Substitutions in an antibody Fv modelled against a putative mannose-6-phosphate isomerase

The target is a putative mannose-6-phosphate isomerase from metagenomes, or possibly one domain of it.

Target sequence: MEKIERRWGYEEILVNNEEYCCKILRIEKGKGCSYHYHPVKKETWIPWGGSIRVNIKGSEFILTEPYTLNPSTPHTFYGLTEGAILEISTHHDDNDLVRLKEDVYE

Starting Fv, numbered sequentially along each chain: VH: QVQLKQSDAELVKPGASVKISCKASGYTSNSFNIHWVKQKPEQGLDWIGYILSSYGLVKYNEKFKDKVTLTADKSSSTASMHLNSLTSEDSAVYFCKRDDEENEYWGQGTTLTVSS VL: DILMTQSHKFMSTSVGDRVSITCKASQDVSYRLAWYQQKPGRSPKVLIYSASTRHTGVPDRFTGSGSGTDFTLTISNVQSEDLTDYFCQQVLDELVTFGVGTKLELK

Co-folded model of the target and the binder:
């Protein structure tokens, strides 16, 4: 299992092959990722502990049930508490990314 | 470190075609994304589209779909924008832009002048 | 398409003044709004994102405000290097759109 450090916490990559990917996103309280989208990747976010606020194309809510992000859907998350998201997706490529904004969280 | 260098200014006649290039330098990854933006004098900016080199995936703004073709050459880390059937309305400065996880990078711009 | 309108193409000011540049979206974009500065012959540079958050290294005399459809970039204590072009950009979805820009000039 691969661990990738991020400004907001870390990713635990359980699998990433040519067809599918599964990660646990471990999110620190008061931290979040950039507002971005993936032209190719389709992903489903499943709440996995704590309280995580998400923004999907301008709509903000607390993630309480599985939510599917189609390709090219801008999104971000923010830890209201320390928490996690289980991410099930198609293949993940770091370059499959369009950033719309920088991280703003301290 | 990461830099985008665009091809030189072009002066062309109506009806011709032109290629504007954008070469990325920096990391050795042959995977990249490049956006293109048009800026006409006193008319602001128009987003043209992007290309994702790893997948050959291209997305166009519908207003440019019949004017522009985006390509990429992974071996030279170069993205290219081809404009066809040029008219005076195509005279503009064209920028390429690249995103990574933390930054956005802009090319220096390429001035295209279409005159008879 | 989401139309971004900057009502003033030109604005005159003096060094040391306060000036406010406005931007209006044709539909609700929440706080998904950025402000760019562009100097002559240069590429655009982001100043503000998320409507009010300054990009790293941007002086605190630049302040962004607003949400939904009405947004303002305020420059307090205008400096000579601030006399240039400013664009708003909505980033709600994949089809980003820009305002036509406002040029800030010496009075």
């Amino acid at each position: 299992m691969e661990k990738i450090e991020r400004r907001w916490g870390y990713e635990e990559i359980l699998v990433n092959n040519e067809e599918y990917c599964c990660k646990i996103l471990r999110i620190e309280k008061g931290k979040g990722c950039s507002y971005h989208y993936h032209p190719v990747k389709k992903e489903t976010w499943i709440p996995w502990g704590g309280s995580i606020r998400v923004n999907i194309k301008g709509s903000e809510f607390i993630l309480t049930e599985p939510y599917t992000l189609n390709p090219s859907t801008p999104h971000t998350f923010y830890g209201l508490t320390e928490g996690a998201i289980l991410e099930i997706s198609t293949h993940h490529d770091d370059n499959d990314l369009v950033r719309l904004k920088e991280d703003v969280y301290e | 470190q990461v830099q985008l260098k665009q091809s030189d200014a072009e002066l062309v006649k109506p009806g011709a075609s032109v290629k504007i290039s954008c070469k990325a330098s920096g990391y050795t990854s042959n995977s990249f994304n490049i956006h293109w933006v048009k800026q006409k004098p006193e008319q602001g900016l128009d987003w043209i589209g992007y290309i994702l080199s790893s997948y050959g995936l291209v997305k166009y703004n519908e207003k440019f779909k019949d004017k522009v073709t985006l390509t990429a050459d992974k071996s030279s880390s170069t993205a290219s924008m081809h404009l066809n059937s040029l008219t005076s309305e195509d005279s503009a400065v064209y920028f390429c832009k690249r995103d990574d996880e933390e930054n956005e990078y802009w090319g220096q711009g390429t001035t295209l002048t279409v005159s008879s | 398409d989401i139309l971004m309108t900057q009502s003033h193409k030109f604005m005159s000011t003096s060094v040391g003044d306060r000036v406010s540049i406005t931007c209006k979206a044709s539909q609700d974009v929440s706080y998904r709004l950025a402000w760019y500065q562009q100097k002559p012959g240069r590429s655009p540079k982001v100043l503000i994102y998320s409507a009010s958050t300054r990009h790293t290294g941007v002086p605190d005399r630049f302040t962004g405000s607003g949400s939904g459809t009405d947004f303002t970039l305020t420059i307090s204590n205008v400096q000579s290097e601030d006399l240039t072009d400013y664009f708003c950009q909505q980033v709600l979805d994949e089809l980003v759109t820009f305002g036509v820009g406002t040029k800030l000039e010496l009075k």

All structures and binding changes described here are computational predictions, not observations.

1. Checked in silico, VH S31E with VH D99G looks like a downgrade in binding. VH Ser31 originally rests against target Asn95 and hydrogen-bonds to it, while VH Asp99 only grazes target Val98 and Arg99. The mutant cannot be placed reliably on the target. A larger side chain may fit poorly beside Asn95, but the glycine could equally be responsible.

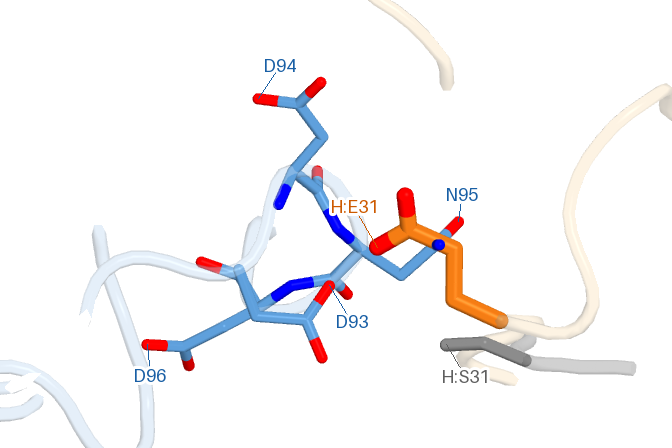
VH S31E, overlaid on the earlier pose near target Asp93 to Asp96, with the old side chain gray, the new one orange and target residues blue. Dashes in these pictures mark polar contacts in a single prediction; some don't hold up in repeat predictions, and the text doesn't count them.

2. Applying VH D99P, VH D100N and VL R32K yields a much looser predicted binder, with no dependable pose. The two CDR-H3 aspartates make only marginal contact, whereas VL Arg32 lies against target Tyr35 and hydrogen-bonds to target Asn55. Lysine keeps the charge but lacks arginine's flat guanidinium group, and proline may distort CDR-H3; either could contribute.

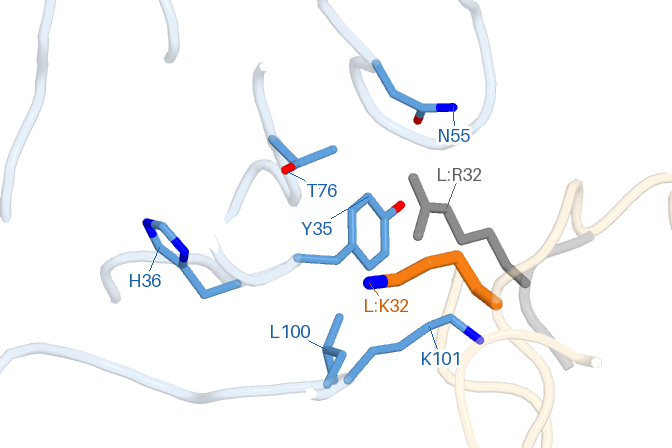
VL R32K, overlaid on the earlier pose near target Tyr35, Asn55, Leu100 and Lys101.

3. The mutant carrying VH N33S, VL R32M and VL L33K loses a great deal of predicted affinity. VH Asn33 hydrogen-bonds to the backbone of target Asn95 and Leu97, which serine may be too short to reach. Methionine cannot reproduce the bond from VL Arg32 to target Asn55. VL Leu33 has no persistent target contact, but this position usually faces the domain core, where lysine is costly. With no trustworthy pose, these explanations remain conjecture.

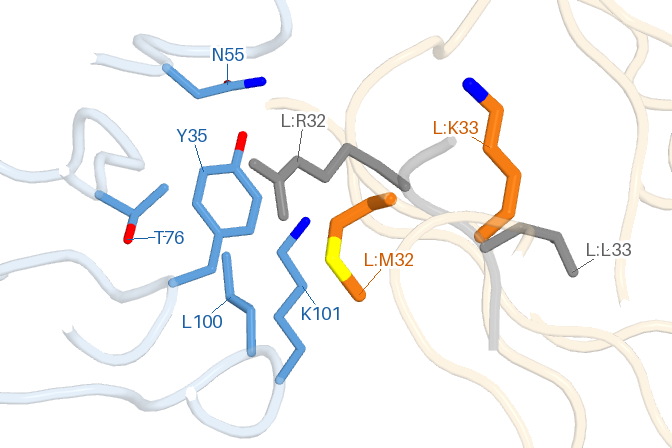
VL R32M and L33K, with target Tyr35, Asn55, Thr76, Leu100 and Lys101.

4. Modelled together, VH D99Y and VL Y49F leave binding about level. VH Tyr99 settles against target Arg99, which the aspartate only brushed. VL Phe49 retains the tyrosine's contacts with target Lys101 and Glu102 but not Asp103. Elsewhere, VL Arg32 gains a salt bridge to target Asp103, while VH Glu101 loses its backbone hydrogen bond to target Arg99. Gains and losses may cancel, and the starting design stays in place.

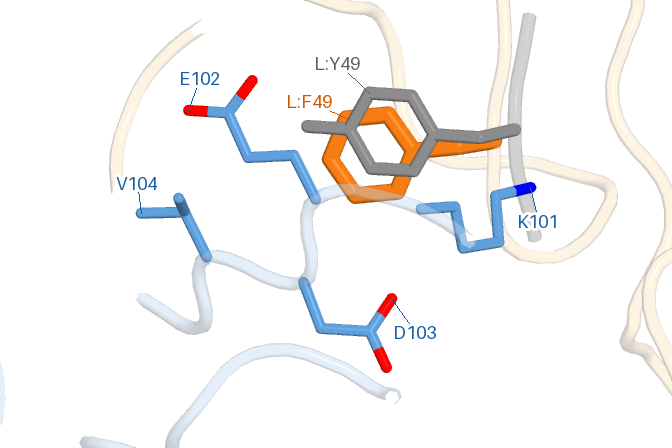
VL Y49F beside target Lys101, Glu102, Asp103 and Val104.

5. VH E102D yields a predicted binder equivalent to the best design so far. The shorter acid keeps the salt bridge to target Arg7, although it no longer packs against that residue and sits near the like-charged target Glu102. VL Tyr31 also loses its hydrogen bond to target Glu60. Either acid appears able to serve Arg7, and the substitution is not retained.

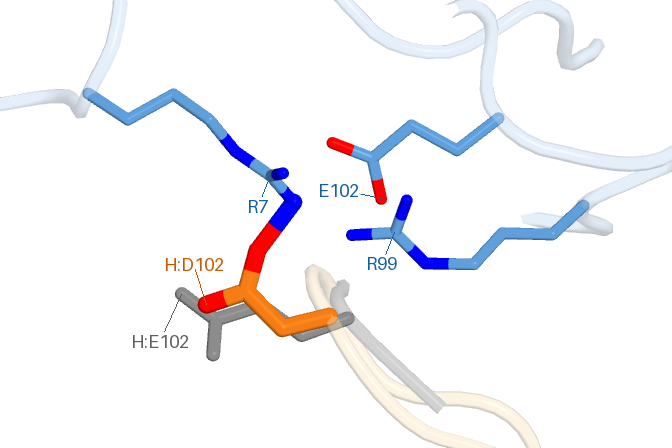
VH E102D with target Arg7, Arg99 and Glu102.

6. The mutant combining VH E102D, VL Y31R and VL R32S loses predicted affinity, and its pose is uncertain. Since E102D is neutral alone, suspicion falls on CDR-L1. There, VL Tyr31 hydrogen-bonds to target Glu60, and VL Arg32 spans target Tyr35 and Asn55, a reach that serine probably cannot match. The two VL effects cannot be separated.

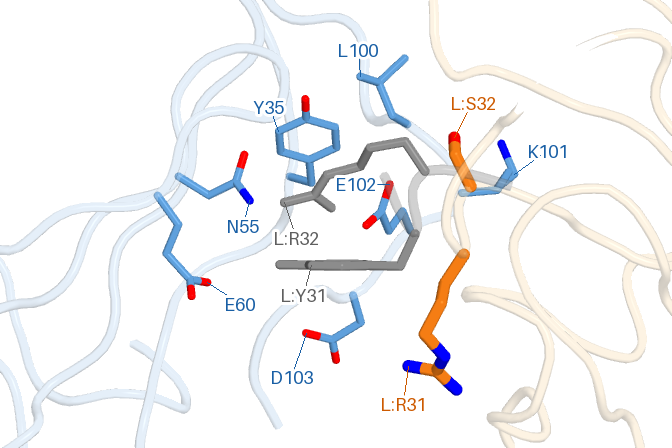
VL R32S and Y31R near target Tyr35, Asn55, Glu60 and Leu100 to Asp103.

7. In silico, VH D99M with VL S30Y and VL V91L makes little difference to binding. VH Met99 reaches target Leu100 and Lys101. VL Tyr30 packs against target Gly58 and Ser59 and hydrogen-bonds to the latter, where the serine hardly made contact. However, VL Leu91 only skims target Leu100, against which the valine sat firmly, and VH Glu101 loses its backbone bond to target Arg99. The added contacts bring no net benefit, and the starting design is kept.

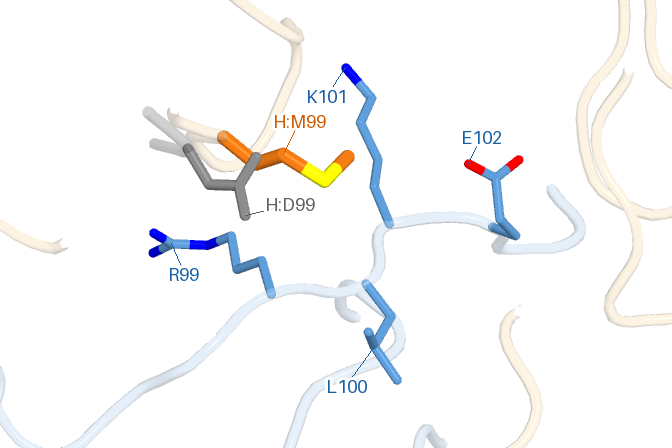
VH D99M near target Arg99 to Glu102, with the old binder overlaid on the new pose.

8. VL Y31N, applied alone, yields a tighter predicted binder. The tyrosine's hydrogen bond to target Glu60 disappears, and the asparagine makes only glancing contact with target Asn55 and Glu60, so its own contacts do not explain the gain. The smaller residue may let its neighbours settle: VL Ser30 now hydrogen-bonds to the backbone of target Gly58. Farther away, VH Tyr55 adds contact with target Asp96, and VH Glu101 trades its backbone bond to target Arg99 for packing. This mutant becomes the best design so far.

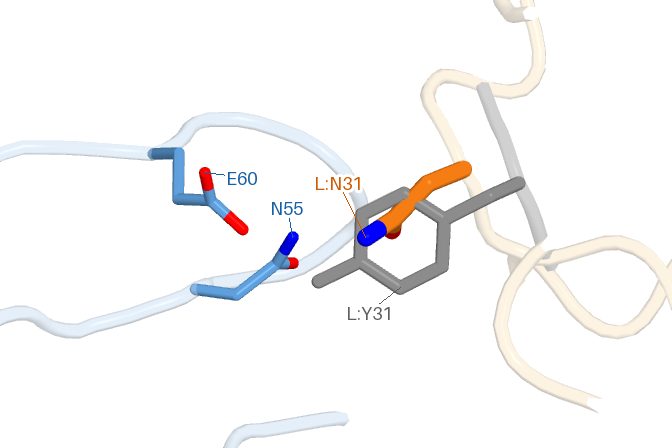
VL Y31N beside target Asn55 and Glu60.

9. The mutant with VH S31R, VH Y50F and VH D99R suffers a large loss of predicted affinity and has no reliable pose. Arginine replaces the small serine bonded to target Asn95, and phenylalanine removes the hydroxyl from a ring lying on target Tyr37 and Val98. The other new arginine replaces an aspartate that now rests on target Arg99, so repulsion is plausible. Both charges at VH 31 have accompanied losses, which hints at a size limit, although neither is tested alone.

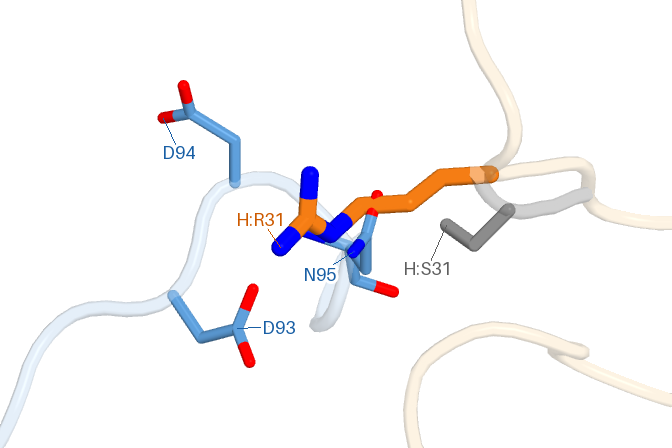
VH S31R, overlaid on the earlier pose near target Asp93, Asp94 and Asn95.

10. Checked computationally, VH Y55D looks like a step down in binding. In CDR-H2, the tyrosine covers target Val40, Asp93, Asn95 and Asp96 and hydrogen-bonds to Asp93. The aspartate holds none of these contacts, and VH Glu101 also ceases to pack on target Arg99. A short, negatively charged side chain probably both under-fills this site and is repelled by its aspartates.

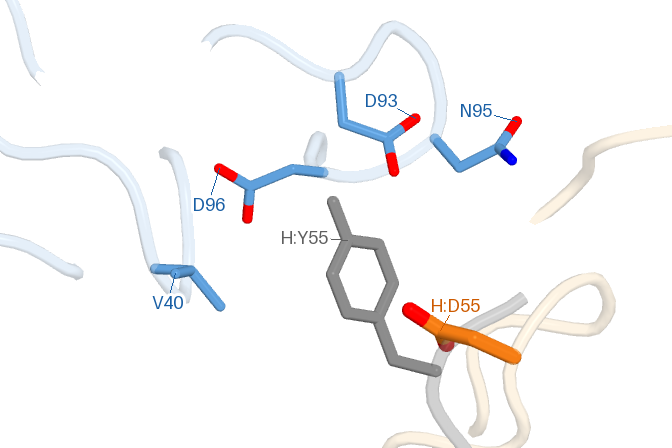
VH Y55D with target Val40, Asp93, Asn95 and Asp96.

11. Introducing VH N30H and VH L52S yields a far looser predicted binder that cannot be positioned with confidence. VH Asn30 has no lasting contact with the target, whereas VH Leu52 lies against target Pro39. Removing that nonpolar bulk is the more obvious explanation, but an effect of the histidine cannot be excluded.

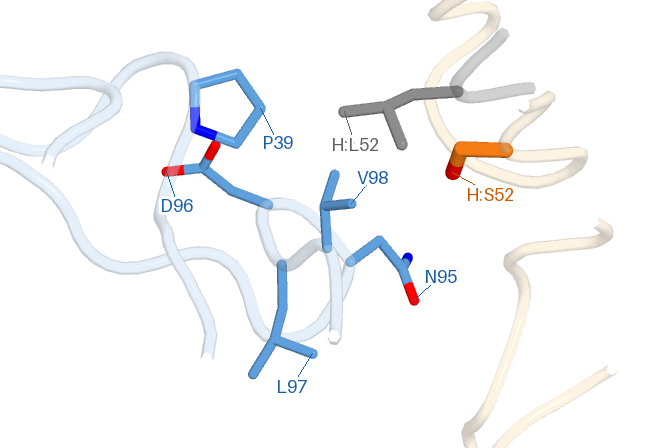
VH L52S near target Pro39 and Asn95 to Val98.

12. The VL R32D and VL E94Y mutant loses much of its predicted affinity. In the best design so far, VL Arg32 packs on target Tyr35 and forms a salt bridge with target Asp103, while VL Glu94 rests against target Tyr37. Aspartate shortens the first side chain and reverses its charge, and tyrosine may crowd the second site. No credible pose emerges to distinguish these possibilities.

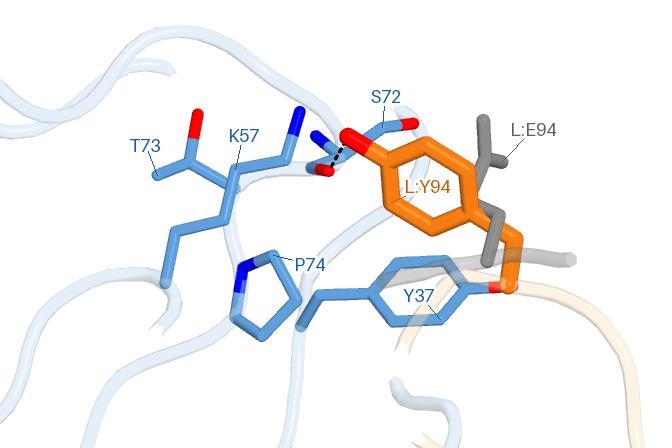
VL E94Y near target Tyr37, Lys57, Ser72, Thr73 and Pro74.

13. When modelled, VL S30E weakens binding and leaves the pose unresolved. The serine sits against target Gly58 and hydrogen-bonds to its backbone. Size alone is an unlikely cause, since tyrosine is accommodated here in mutant 7. More plausibly, a carboxylate, which cannot donate a hydrogen bond as either hydroxyl can, suits this target loop poorly.

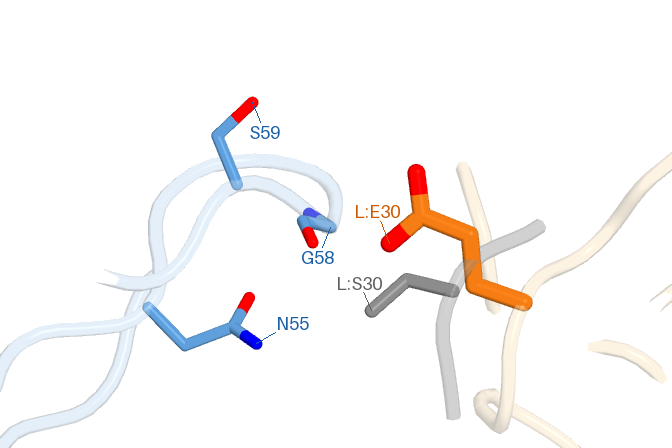
VL S30E beside target Asn55, Gly58 and Ser59.

14. Together, VH N33Q, VH Y55L and VL R32Y yield a tighter predicted binder. VH Gln33 preserves the hydrogen bond to the backbone of target Leu97. VH Leu55 gives up the bond to target Asp93 but still packs against Asp93 and Asp96, suggesting that uncharged bulk is enough there. VL Tyr32 forgoes the salt bridge to target Asp103, lies against target Tyr35, Asn55 and Lys101, and hydrogen-bonds to Asn55. Like arginine, and unlike the other residues tried there, it offers a long, flat, hydrogen-bonding side chain. VL Glu94 gains a salt bridge to target Lys57, while VL Ser30 loses its bond to target Gly58. No single substitution can be credited, and all three are carried forward.

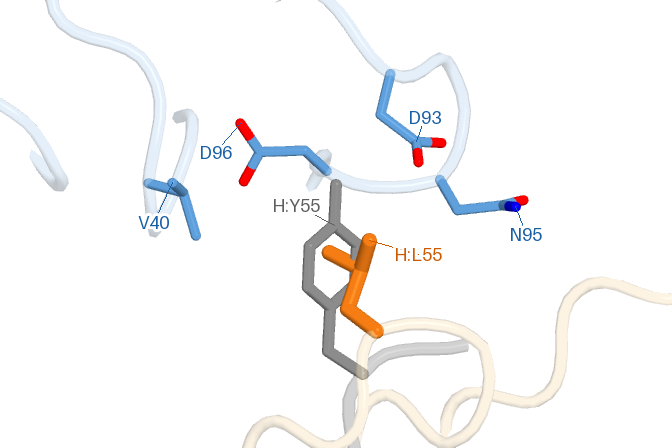
VH Y55L with target Val40, Asp93, Asn95 and Asp96.

15. The VH L52I and VH K59R mutant gains substantially in predicted affinity. VH Leu52 by now only brushes target Pro39 and Asn95, whereas the isoleucine packs against Asn95. VH Arg59 just reaches target Pro39, where the lysine made no consistent contact, and VH Leu57 gains contact with target Val40. CDR-H2 may be better seated, although such modest changes do not fully explain so large a gain. Both substitutions are retained.

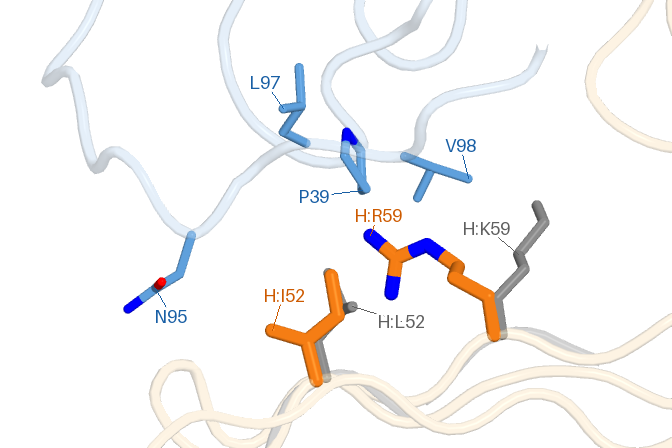
VH L52I and K59R near target Pro39, Asn95, Leu97 and Val98.

Mutant 15 is the best design overall, with a confidently modelled interface and far stronger predicted binding than the starting Fv. It carries VH N33Q, L52I, Y55L and K59R, and VL Y31N and R32Y.

Final sequence: VH: QVQLKQSDAELVKPGASVKISCKASGYTSNSFQIHWVKQKPEQGLDWIGYIISSLGLVRYNEKFKDKVTLTADKSSSTASMHLNSLTSEDSAVYFCKRDDEENEYWGQGTTLTVSS VL: DILMTQSHKFMSTSVGDRVSITCKASQDVSNYLAWYQQKPGRSPKVLIYSASTRHTGVPDRFTGSGSGTDFTLTISNVQSEDLTDYFCQQVLDELVTFGVGTKLELK

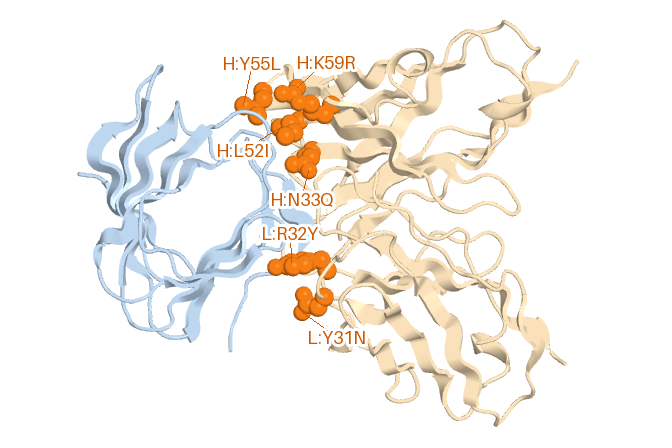
The final complex, with the target pale blue, the binder pale orange and side chains that differ from the start as orange spheres.

On VH, the predictions favor nonpolar or aromatic side chains in CDR-H2: Tyr50 and Leu57 over target Pro39, Val40 and Val98, and Ile52 and Leu55 against the target loop from Asp93 to Asp96. They also favor an amide at VH 33 to bond the backbone of target Leu97, and acids at VH 101 and 102 to pair with target Arg7 and Arg99.

On VL, they favor asparagine over tyrosine at 31, where it finally hydrogen-bonds to target Lys101, and a flat hydrogen-bonding residue such as tyrosine at 32, facing target Tyr35 and Asn55. The favored design also keeps an aromatic ring at VL 49 against target Glu102, valine at VL 91 on target Leu100, and CDR-L3 residues 92 to 94 along target Tyr35, Tyr37 and Lys57, with Glu94 supplying a salt bridge.

The predictions most clearly disfavor aspartate at VH 55 and glutamate at VL 30. Less certainly, because the evidence comes from combined substitutions, they argue against large charged residues at VH 31, serine at VH 33 or 52, glycine, proline or arginine at VH 99, and short or flexible, nonplanar side chains at VL 32.